# Mutating a minibinder against a Bacillales GNAT family N-acetyltransferase

The target is a GNAT family N-acetyltransferase from Bacillales.

Target sequence: MRKNYEIKVAETAEEIREALRLRNDVFVKEQKLFPQSDQDEHDEKAIFINAWSKKADRLAGTVRCYEDPEKSGIWWGGRLAVEEQFRIKGVGVYLIRAAVDEVTKQKAARFLATVQKENIRLFSKLGWVPCGEGLLMYGVPHQTMEMKLYEQAKAT

Starting binder sequence: MFESLADEVAFLKREARRTGNPRVLRRLAALEEEQDEEDQEIMAQFLRERLEAGDKDPASKIFF

The predicted pose of the binder on its target:
């Protein structure tokens, strides 16, 4: 249940460090999707969103979003990592929705994510649509997908 | 007007912030509860589908 979690933007260095540690555990150690580190240049300016389990009193998951440095108004979500025990509890879905809310607050024109092939159907059920061609990341198939945002056109 | 529950929730969140209207807040709470129920069913169905497809540990790949 969503109420079992506190989901908020990371504000301190410790909160970001916790998110980066969870990402390392998931993407480097468990999945071996990245050989040494999943960190990149986008982490410096990214907004990190963390889900804290109230019952377990620990970080359950994290997601990041950032504005494309070369394409104003285009935002990217990614690095969605959920600790194993929380994956069946829907935390990943809560984080995906929180990222959509955040980029909406940031007035994004478009919100994109590069999604692992196994998760395409999950993202589709949440309203994301394929956008562009598939690609490989360290030999693992991915698909770029887009979430249609509630339009800001009424502001004009 | 709204094509999905998610779109209506997004709209009501914006209205609630702008006005503080108690009726908007109550409707938002009701829709958010409905969305949580749908999300739980979506996740359960997704995990079932991956198990039926032979994925021994379907939860291990739900992220990113």
């Amino acid at each position: 249940m969503r109420k079992n979690y506190e989901i908020k933007v990371a504000e301190t260095a410790e909160e970001i460090r916790e998110a980066l540690r969870l990402r390392n555990d998931v993407f480097v150690k468990e999945q071996k999707l990245f050989p040494q580190s999943d960190q990149d240049e986008h982490d410096e300016k990214a907004i990190f969103i963390n889900a804290w389990s109230k019952k377990a009193d620990r970080l359950a998951g994290t997601v990041r979003c950032y504005e494309d440095p070369e394409k104003s108004g285009i935002w990217w979500g990614g690095r969605l990592a959920v600790e194993e025990q929380f994956r069946i509890k829907g935390v990943g879905v809560y984080l995906i929705r929180a990222a959509v809310d955040e980029v909406t607050k940031q007035k994004a024109a478009r919100f994109l994510a590069t999604v692992q092939k196994e998760n395409i159907r999950l993202f589709s059920k949440l309203g994301w649509v394929p956008c562009g061609e598939g690609l490989l990341m360290y030999g693992v198939p991915h698909q770029t997908m887009e979430m249609k945002l509630y339009e800001q056109a009424k502001a004009t | 007007m709204f094509e999905s529950l998610a779109d209506e929730v997004a709209f009501l969140k914006r209205e609630a912030r702008r006005t503080g209207n108690p009726r908007v807040l109550r409707r938002l709470a009701a829709l958010e509860e409905e969305q949580d129920e749908e999300d739980q069913e979506i996740m359960a169905q997704f995990l079932r589908e991956r198990l039926e497809a032979g994925d021994k540990d379907p939860a291990s790949k739900i992220f990113f």

Every structure and binding outcome here is a computed prediction, with no affinity measurement behind it.

1. What does R17T/Q35H/L47F/S60K do to the starting binder, our first parent? Computed binding goes down sharply. In the parent, R17, Q35 and L47 rest against the target's K105, R97 and I88, respectively, while S60 only grazes the target. The mutant cannot be placed reliably, so there are no new contacts to show which mutation is responsible.

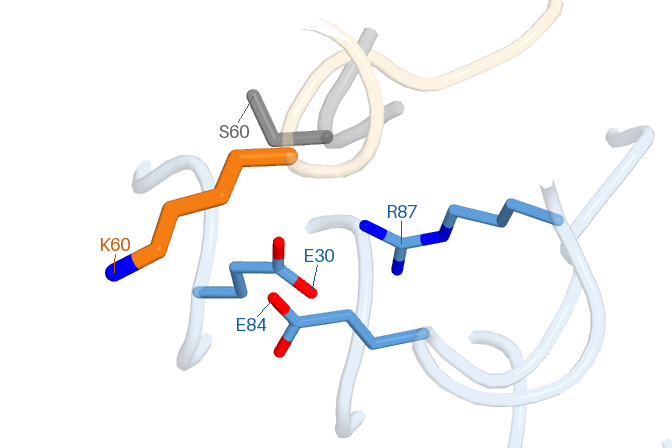
S60K near the target's E30, E84 and R87, with the old side chain in gray, the new one in orange and target residues in blue. The close-ups each come from a single predicted structure, whose polar contacts are dashed; the text counts only contacts that most of the models share.

2. How does D7L, in the binder's first helix, fare? It is predicted to be harmless, but no help either. The aspartate only brushes the target's Y150, whereas leucine packs against it. Leucine suits an aromatic neighbor, but this contact appears to be worth little, and the parent stays.

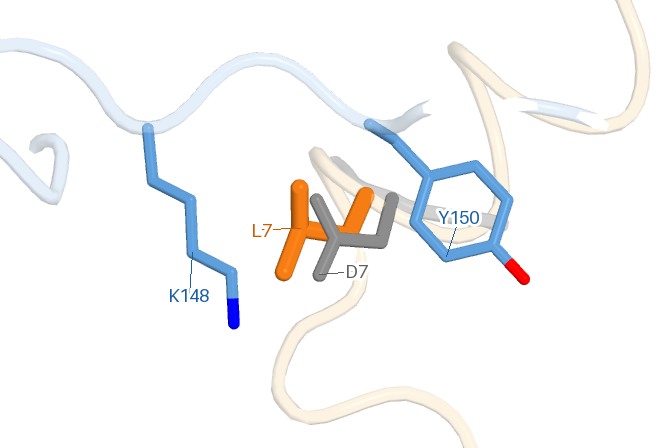
D7L with the target's K148 and Y150.

3. What about D39Q/F46V/A59L/S60D? The set is predicted to weaken binding greatly, and it yields no dependable pose. In the parent, D39 forms a salt bridge with the target's R97, F46 lies on its L122 and A59 touches its R87. Neutralizing the aspartate and shrinking the phenylalanine are both plausible costs, though neither is tested alone.

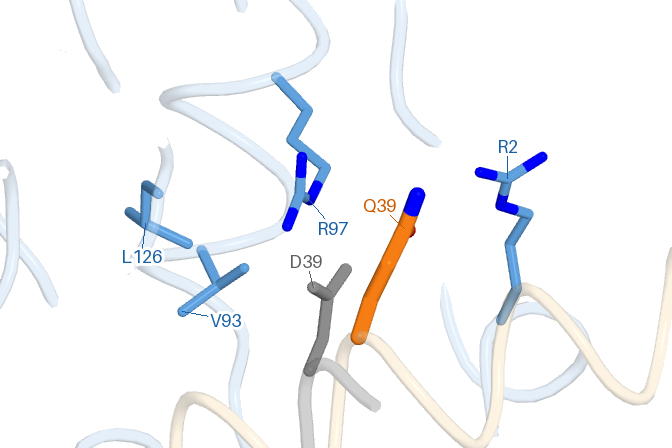
D39Q with the target's R2, V93, R97 and L126.

4. How does the binder take F11Y/R17I/I42K/F64W? Computed binding goes down. The binder's last residue, which lay on the target's G78 and R79, now reaches a largely nonpolar pocket that includes V63, L80, I96 and F123. Binder Y11 still touches the target's Y150, and I17 has no steady partner. Meanwhile, I42K gives up packing on the target's L126 and puts a positive charge near its R97, which may outweigh anything the tryptophan gains.

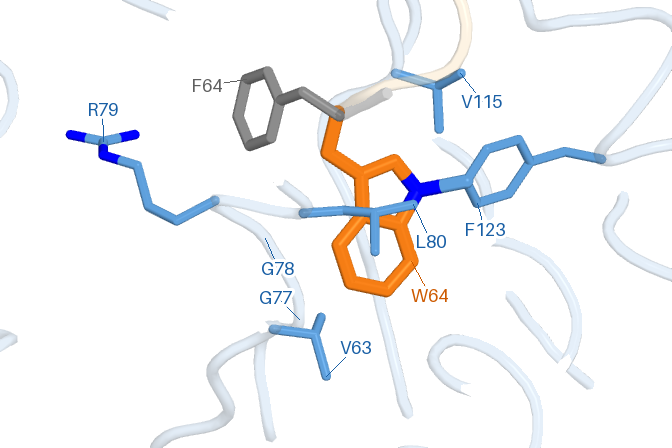
F64W among the target's V63, G77, G78, R79, L80, V115 and F123.

5. What comes of F11A/K13L/Q40F/M43E? This mutant is predicted to be very harmful and has no trustworthy bound structure. It removes side chains that held the target in several ways: F11 packed on Y150, K13 paired with D101, and Q40 hydrogen-bonded to Y94 and the K89 backbone. It also puts a charge where the binder's M43 met the target's G90 and L122. Any of these could contribute.

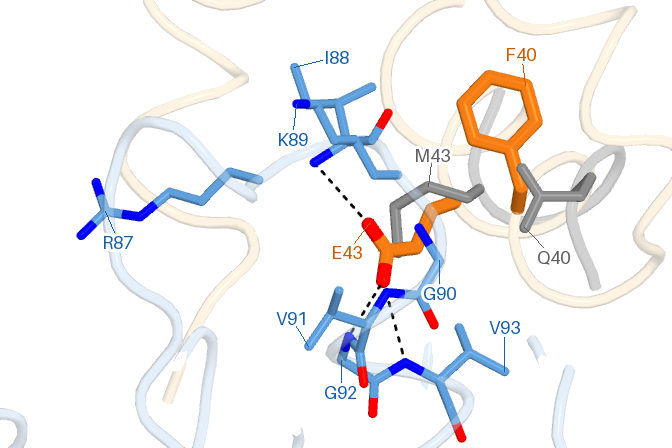
M43E and Q40F with the target's stretch from R87 to V93.

6. And F11Y/K13Q/R17K/I62R? These mutations are predicted to weaken binding. None of the three new residues in the binder's first helix keeps a steady contact, so the salt bridge to the target's D101 is gone. In the binder's tail, R62 packs on the target's Q31, but neighboring K61 loses its backbone hydrogen bond to N119. The losses seem to exceed the gains.

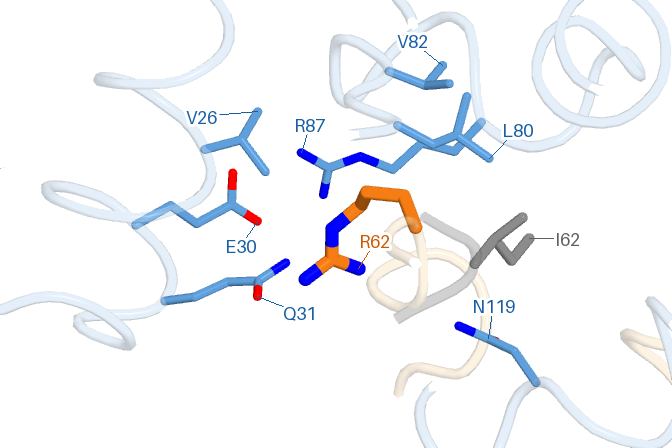
I62R with the target's V26, E30, Q31, L80, V82, R87 and N119.

7. Where does R14V/L47E/R50N/K61Y lead? Computed binding falls, and the binder shifts on the target. Y61 keeps the backbone hydrogen bond to the target's N119 and adds packing on R87, while E47 still touches I88 and V14 has no steady contact. The shorter N50 no longer rests on the target's E118, and the binder's F63 and F64 come off the target's F27 and G78. With the pose changed, blame is hard to assign.

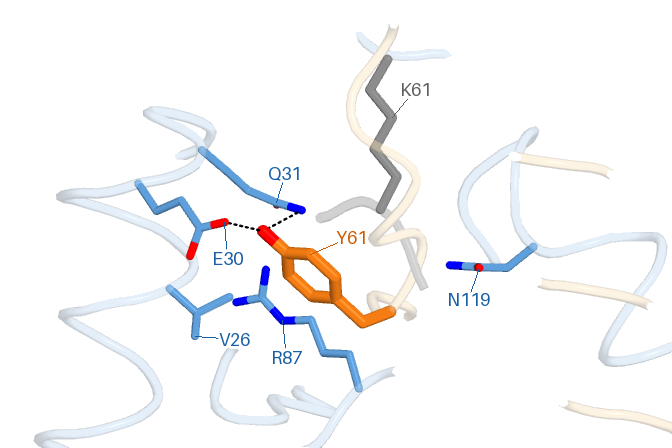
K61Y, with the old binder laid onto the new pose, near the target's V26, E30, Q31, R87 and N119.

8. What is the effect of M1D/R17A/I42F/F64T? The combination is predicted to be harmful. Binder D1 and A17 make no steady contacts, and the small T64 moves from the target's G78 and R79 to its F27. F42 trades the target's L126 for L122, and the binder's E49 loses its salt bridge to K125. Both the disturbed second helix and the missing terminal ring could matter.

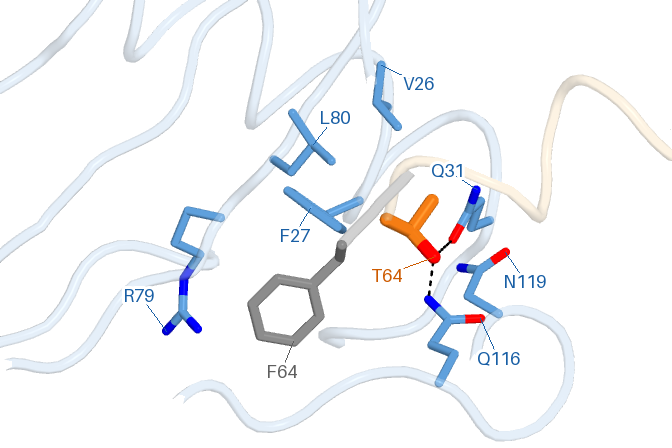
F64T with the target's V26, F27, Q31, R79, L80, Q116 and N119.

9. How does R14N/Q35K/Q40S/R50S compare with the parent? Computed binding drops steeply, leaving no reliable pose to inspect. Serine is probably too short to reproduce Q40's hydrogen bonds to the target's K89 backbone and Y94, or R50's contact with its E118. Q35K also introduces a positive charge beside the target's R97. These remain suspects, since all arrive together.

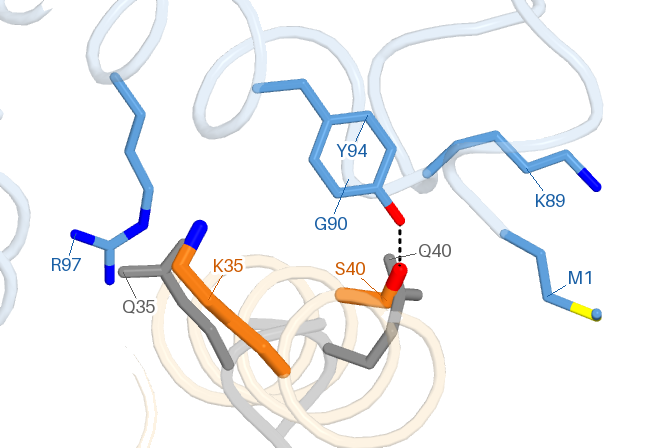
Q40S and Q35K with the target's M1, K89, G90, Y94 and R97.

10. What happens with E3D? Computed binding is essentially unchanged, and the parent stays. Near the binder's N terminus, neither glutamate nor aspartate has a steady contact with the target. Shortening a side chain there while keeping its charge would be expected to matter little.

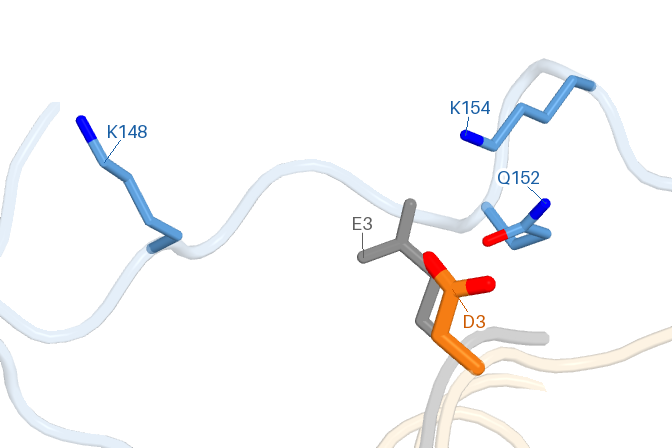
E3D with the target's K148, Q152 and K154.

11. What does M43F do in the binder's second helix? It is predicted to strengthen binding, and this mutant becomes the parent. Methionine touched the target's G90 and L122; phenylalanine keeps both and also reaches R87, I88 and V93, although the binder's L47 loses touch with I88. Glycine has no side chain, so G90 probably leaves a shallow hollow that a flat, nonpolar ring covers well. As a lone mutation, M43F earns the credit.

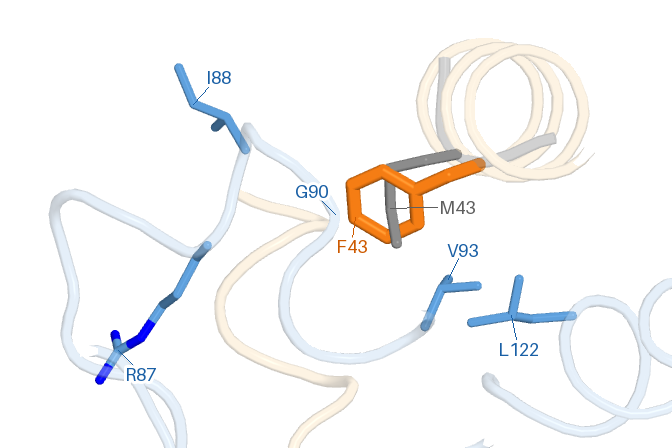
M43F with the target's R87, I88, G90, V93 and L122.

12. What about D7E/V9I/E37R/F46H on this parent? Computed binding goes up, and all four mutations are carried forward. H46 keeps the old ring's packing on the target's L122 and turns its contact with N119 into a hydrogen bond. E7 stays on the target's Y150, which the binder's F2 and F11 leave, while I9 and R37 have no steady partners. In the tail, I62 gains a backbone hydrogen bond to the target's Q116, and F63 now sits in the nonpolar pocket by G78. Histidine is an appealing explanation, but no mutant isolates it.

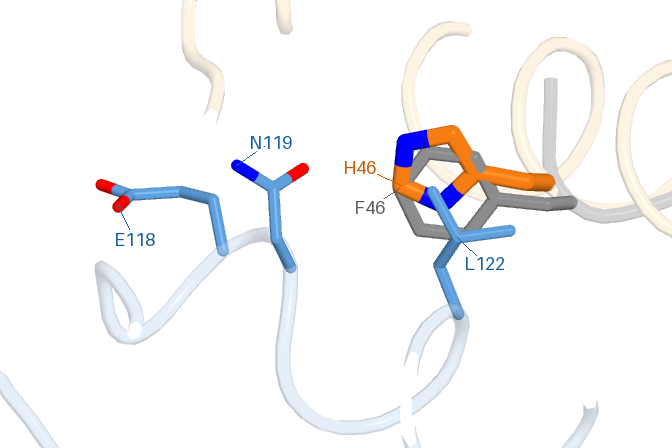
F46H with the target's E118, N119 and L122.

13. How does F43Q/R50H/D57K/F63Y fare? It is predicted to be very harmful, despite new hydrogen bonds from Q43 and Y63 to the target's R87 backbone and from H50 to its E118 backbone. D57K even removes a like-charge pairing with the target's E30. However, Q43 lets go of the target's I88 and V93, Y63 leaves the pocket formed by V63, I96, V115 and F123, and F64 loses F34 and R79. Polar bonds appear to be poor compensation for so much lost packing.

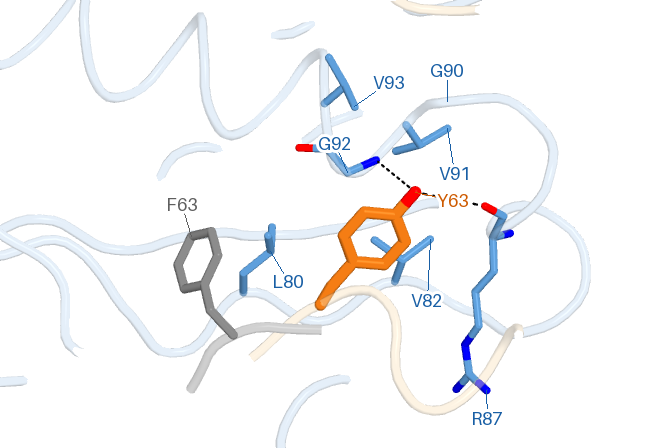
F63Y, with the old binder laid onto the new pose, near the target's L80, V82, R87 and G90 to V93.

14. What does I42F do on its own? It is predicted to weaken binding. Isoleucine fits against the target's K125 and L126, whereas the ring leaves L126 for R121 and L122. The binder's E49 again loses its salt bridge to K125, as in mutant 8, and the hydrogen bonds from Q40 to K89 and from I62 to Q116 disappear. This spot seems to suit a compact, branched side chain better than a ring.

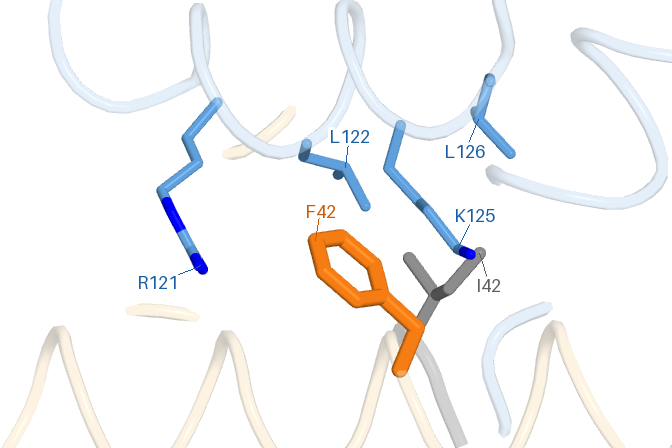
I42F with the target's R121, L122, K125 and L126.

15. What follows from A10I/K13E/D39E/F43Y? Computed binding declines. I10 stays on the target's Y150, E39 preserves the salt bridge with R97, and Y43 keeps most of the ring's packing while hydrogen-bonding to the R87 backbone. K13E, though, reverses a charge and removes the salt bridge to the target's D101. That is a likely cost, as is the tail's lost hold on the target's Q116 and G78, but the effects cannot be separated.

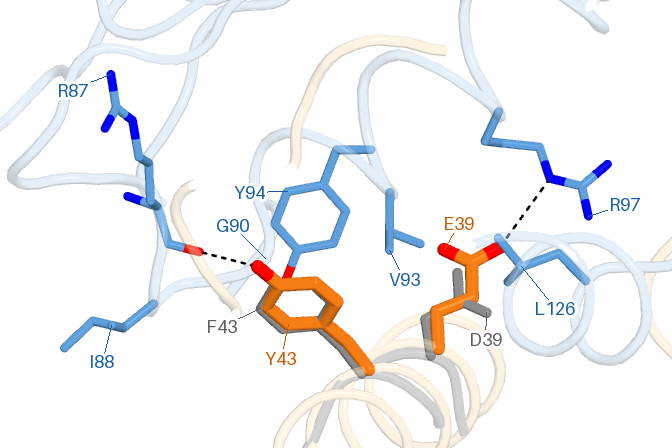
F43Y and D39E with the target's R87, I88, G90, V93, Y94, R97 and L126.

16. How does the binder respond to I62Y? The mutation is predicted to be harmless, with no clear gain, so the parent keeps isoleucine. The backbone hydrogen bond at this position switches from the target's Q116 to N119, and the binder's F63 gains a backbone bond with L80. Both residues at 62 engage through the main chain, which may explain why the swap is tolerated.

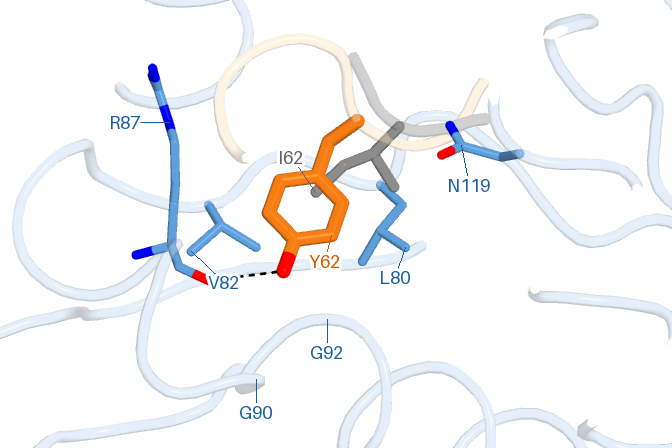
I62Y with the target's L80, V82, R87, G90, G92 and N119.

17. And R50Y? Computed binding goes down, and the pose shifts. Arginine lay against the target's E118, but tyrosine finds no steady partner. The tail picks up other contacts, while farther along the interface the binder's D36 loses packing on the target's M1 and Y94, and Q40 loses its bond to the K89 backbone. A long, positive side chain beside that glutamate may help keep the second helix in place.

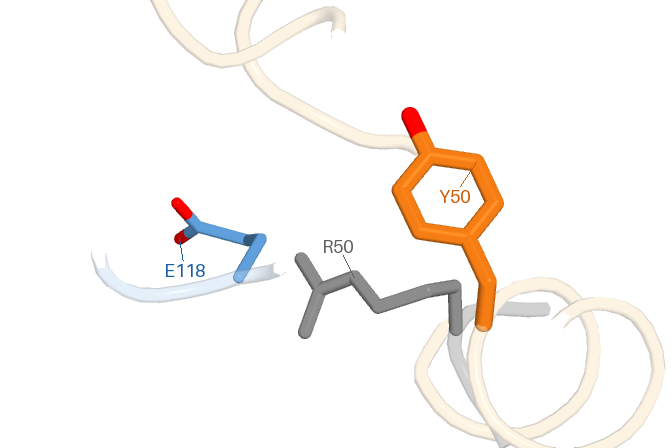
R50Y with the target's E118.

18. What is the result of R17L/Q35I/I42Y/F43W? The mutant is predicted to weaken binding severely. W43 hydrogen-bonds to the target's R87 and I88 backbones and packs on G90, V93 and L122. But L17 forfeits the salt bridge that R17 makes with the target's E151 in this parent, and I35 only skims R97. Y42 repeats the pattern of F42, losing the target's L126 along with the bridge from binder E49 to K125. Tryptophan cannot be judged apart from these losses.

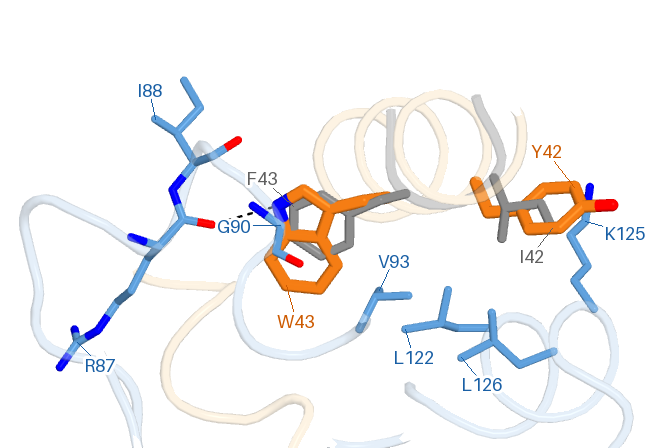
F43W and I42Y with the target's R87, I88, G90, V93, L122, K125 and L126.

The best design overall is mutant 12, which carries D7E/V9I/E37R/M43F/F46H. Its predicted binding is far better than the starting binder's, and its interface is modelled with confidence.

Final binder sequence: MFESLAEEIAFLKREARRTGNPRVLRRLAALEEEQDREDQEIFAQHLRERLEAGDKDPASKIFF

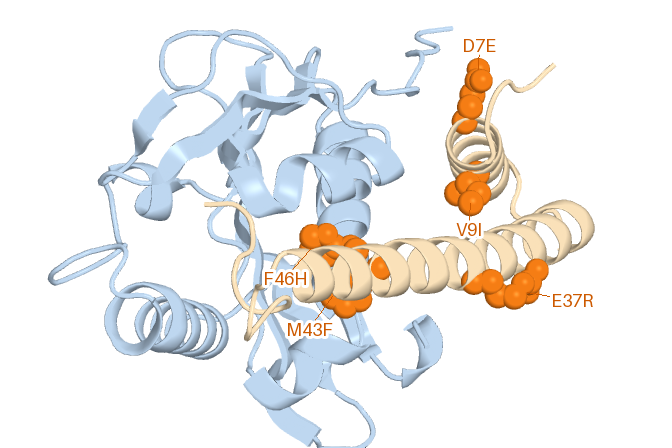
The final complex, with the target in pale blue, the binder in pale orange and side chains that differ from the start as orange spheres.

So what does this target want from a binder? The predictions favor a second helix with phenylalanine at 43 over the target's I88, G90 and V93, a compact isoleucine at 42 against K125 and L126, and arginine at 50 beside E118. These preferences have the firmest support, from single mutations. Histidine at 46 offers both packing on the target's L122 and a hydrogen bond to N119, though its benefit is only seen alongside other mutations.

Around that core, the favored design matches the target's polar groups. The binder's D36 and Q40 hydrogen-bond to the target's Y94 and nearby backbone, D39 pairs with R97, and E49 pairs with R121 and K125. On the first helix, K13 meets the target's D101, while R14 and R17 meet its E151. In the tail, binder F63 fills the nonpolar pocket around the target's L80, I96 and F123, and F64 lies against F34, R79 and Y138. Binder positions 3, 7 and 62 tolerate the single swaps tried.

The predictions argue against a ring at 42 or tyrosine at 50. Less directly, they discourage stripping away the salt bridges or trading the nonpolar packing at 43 and 63 for extra hydrogen bonds.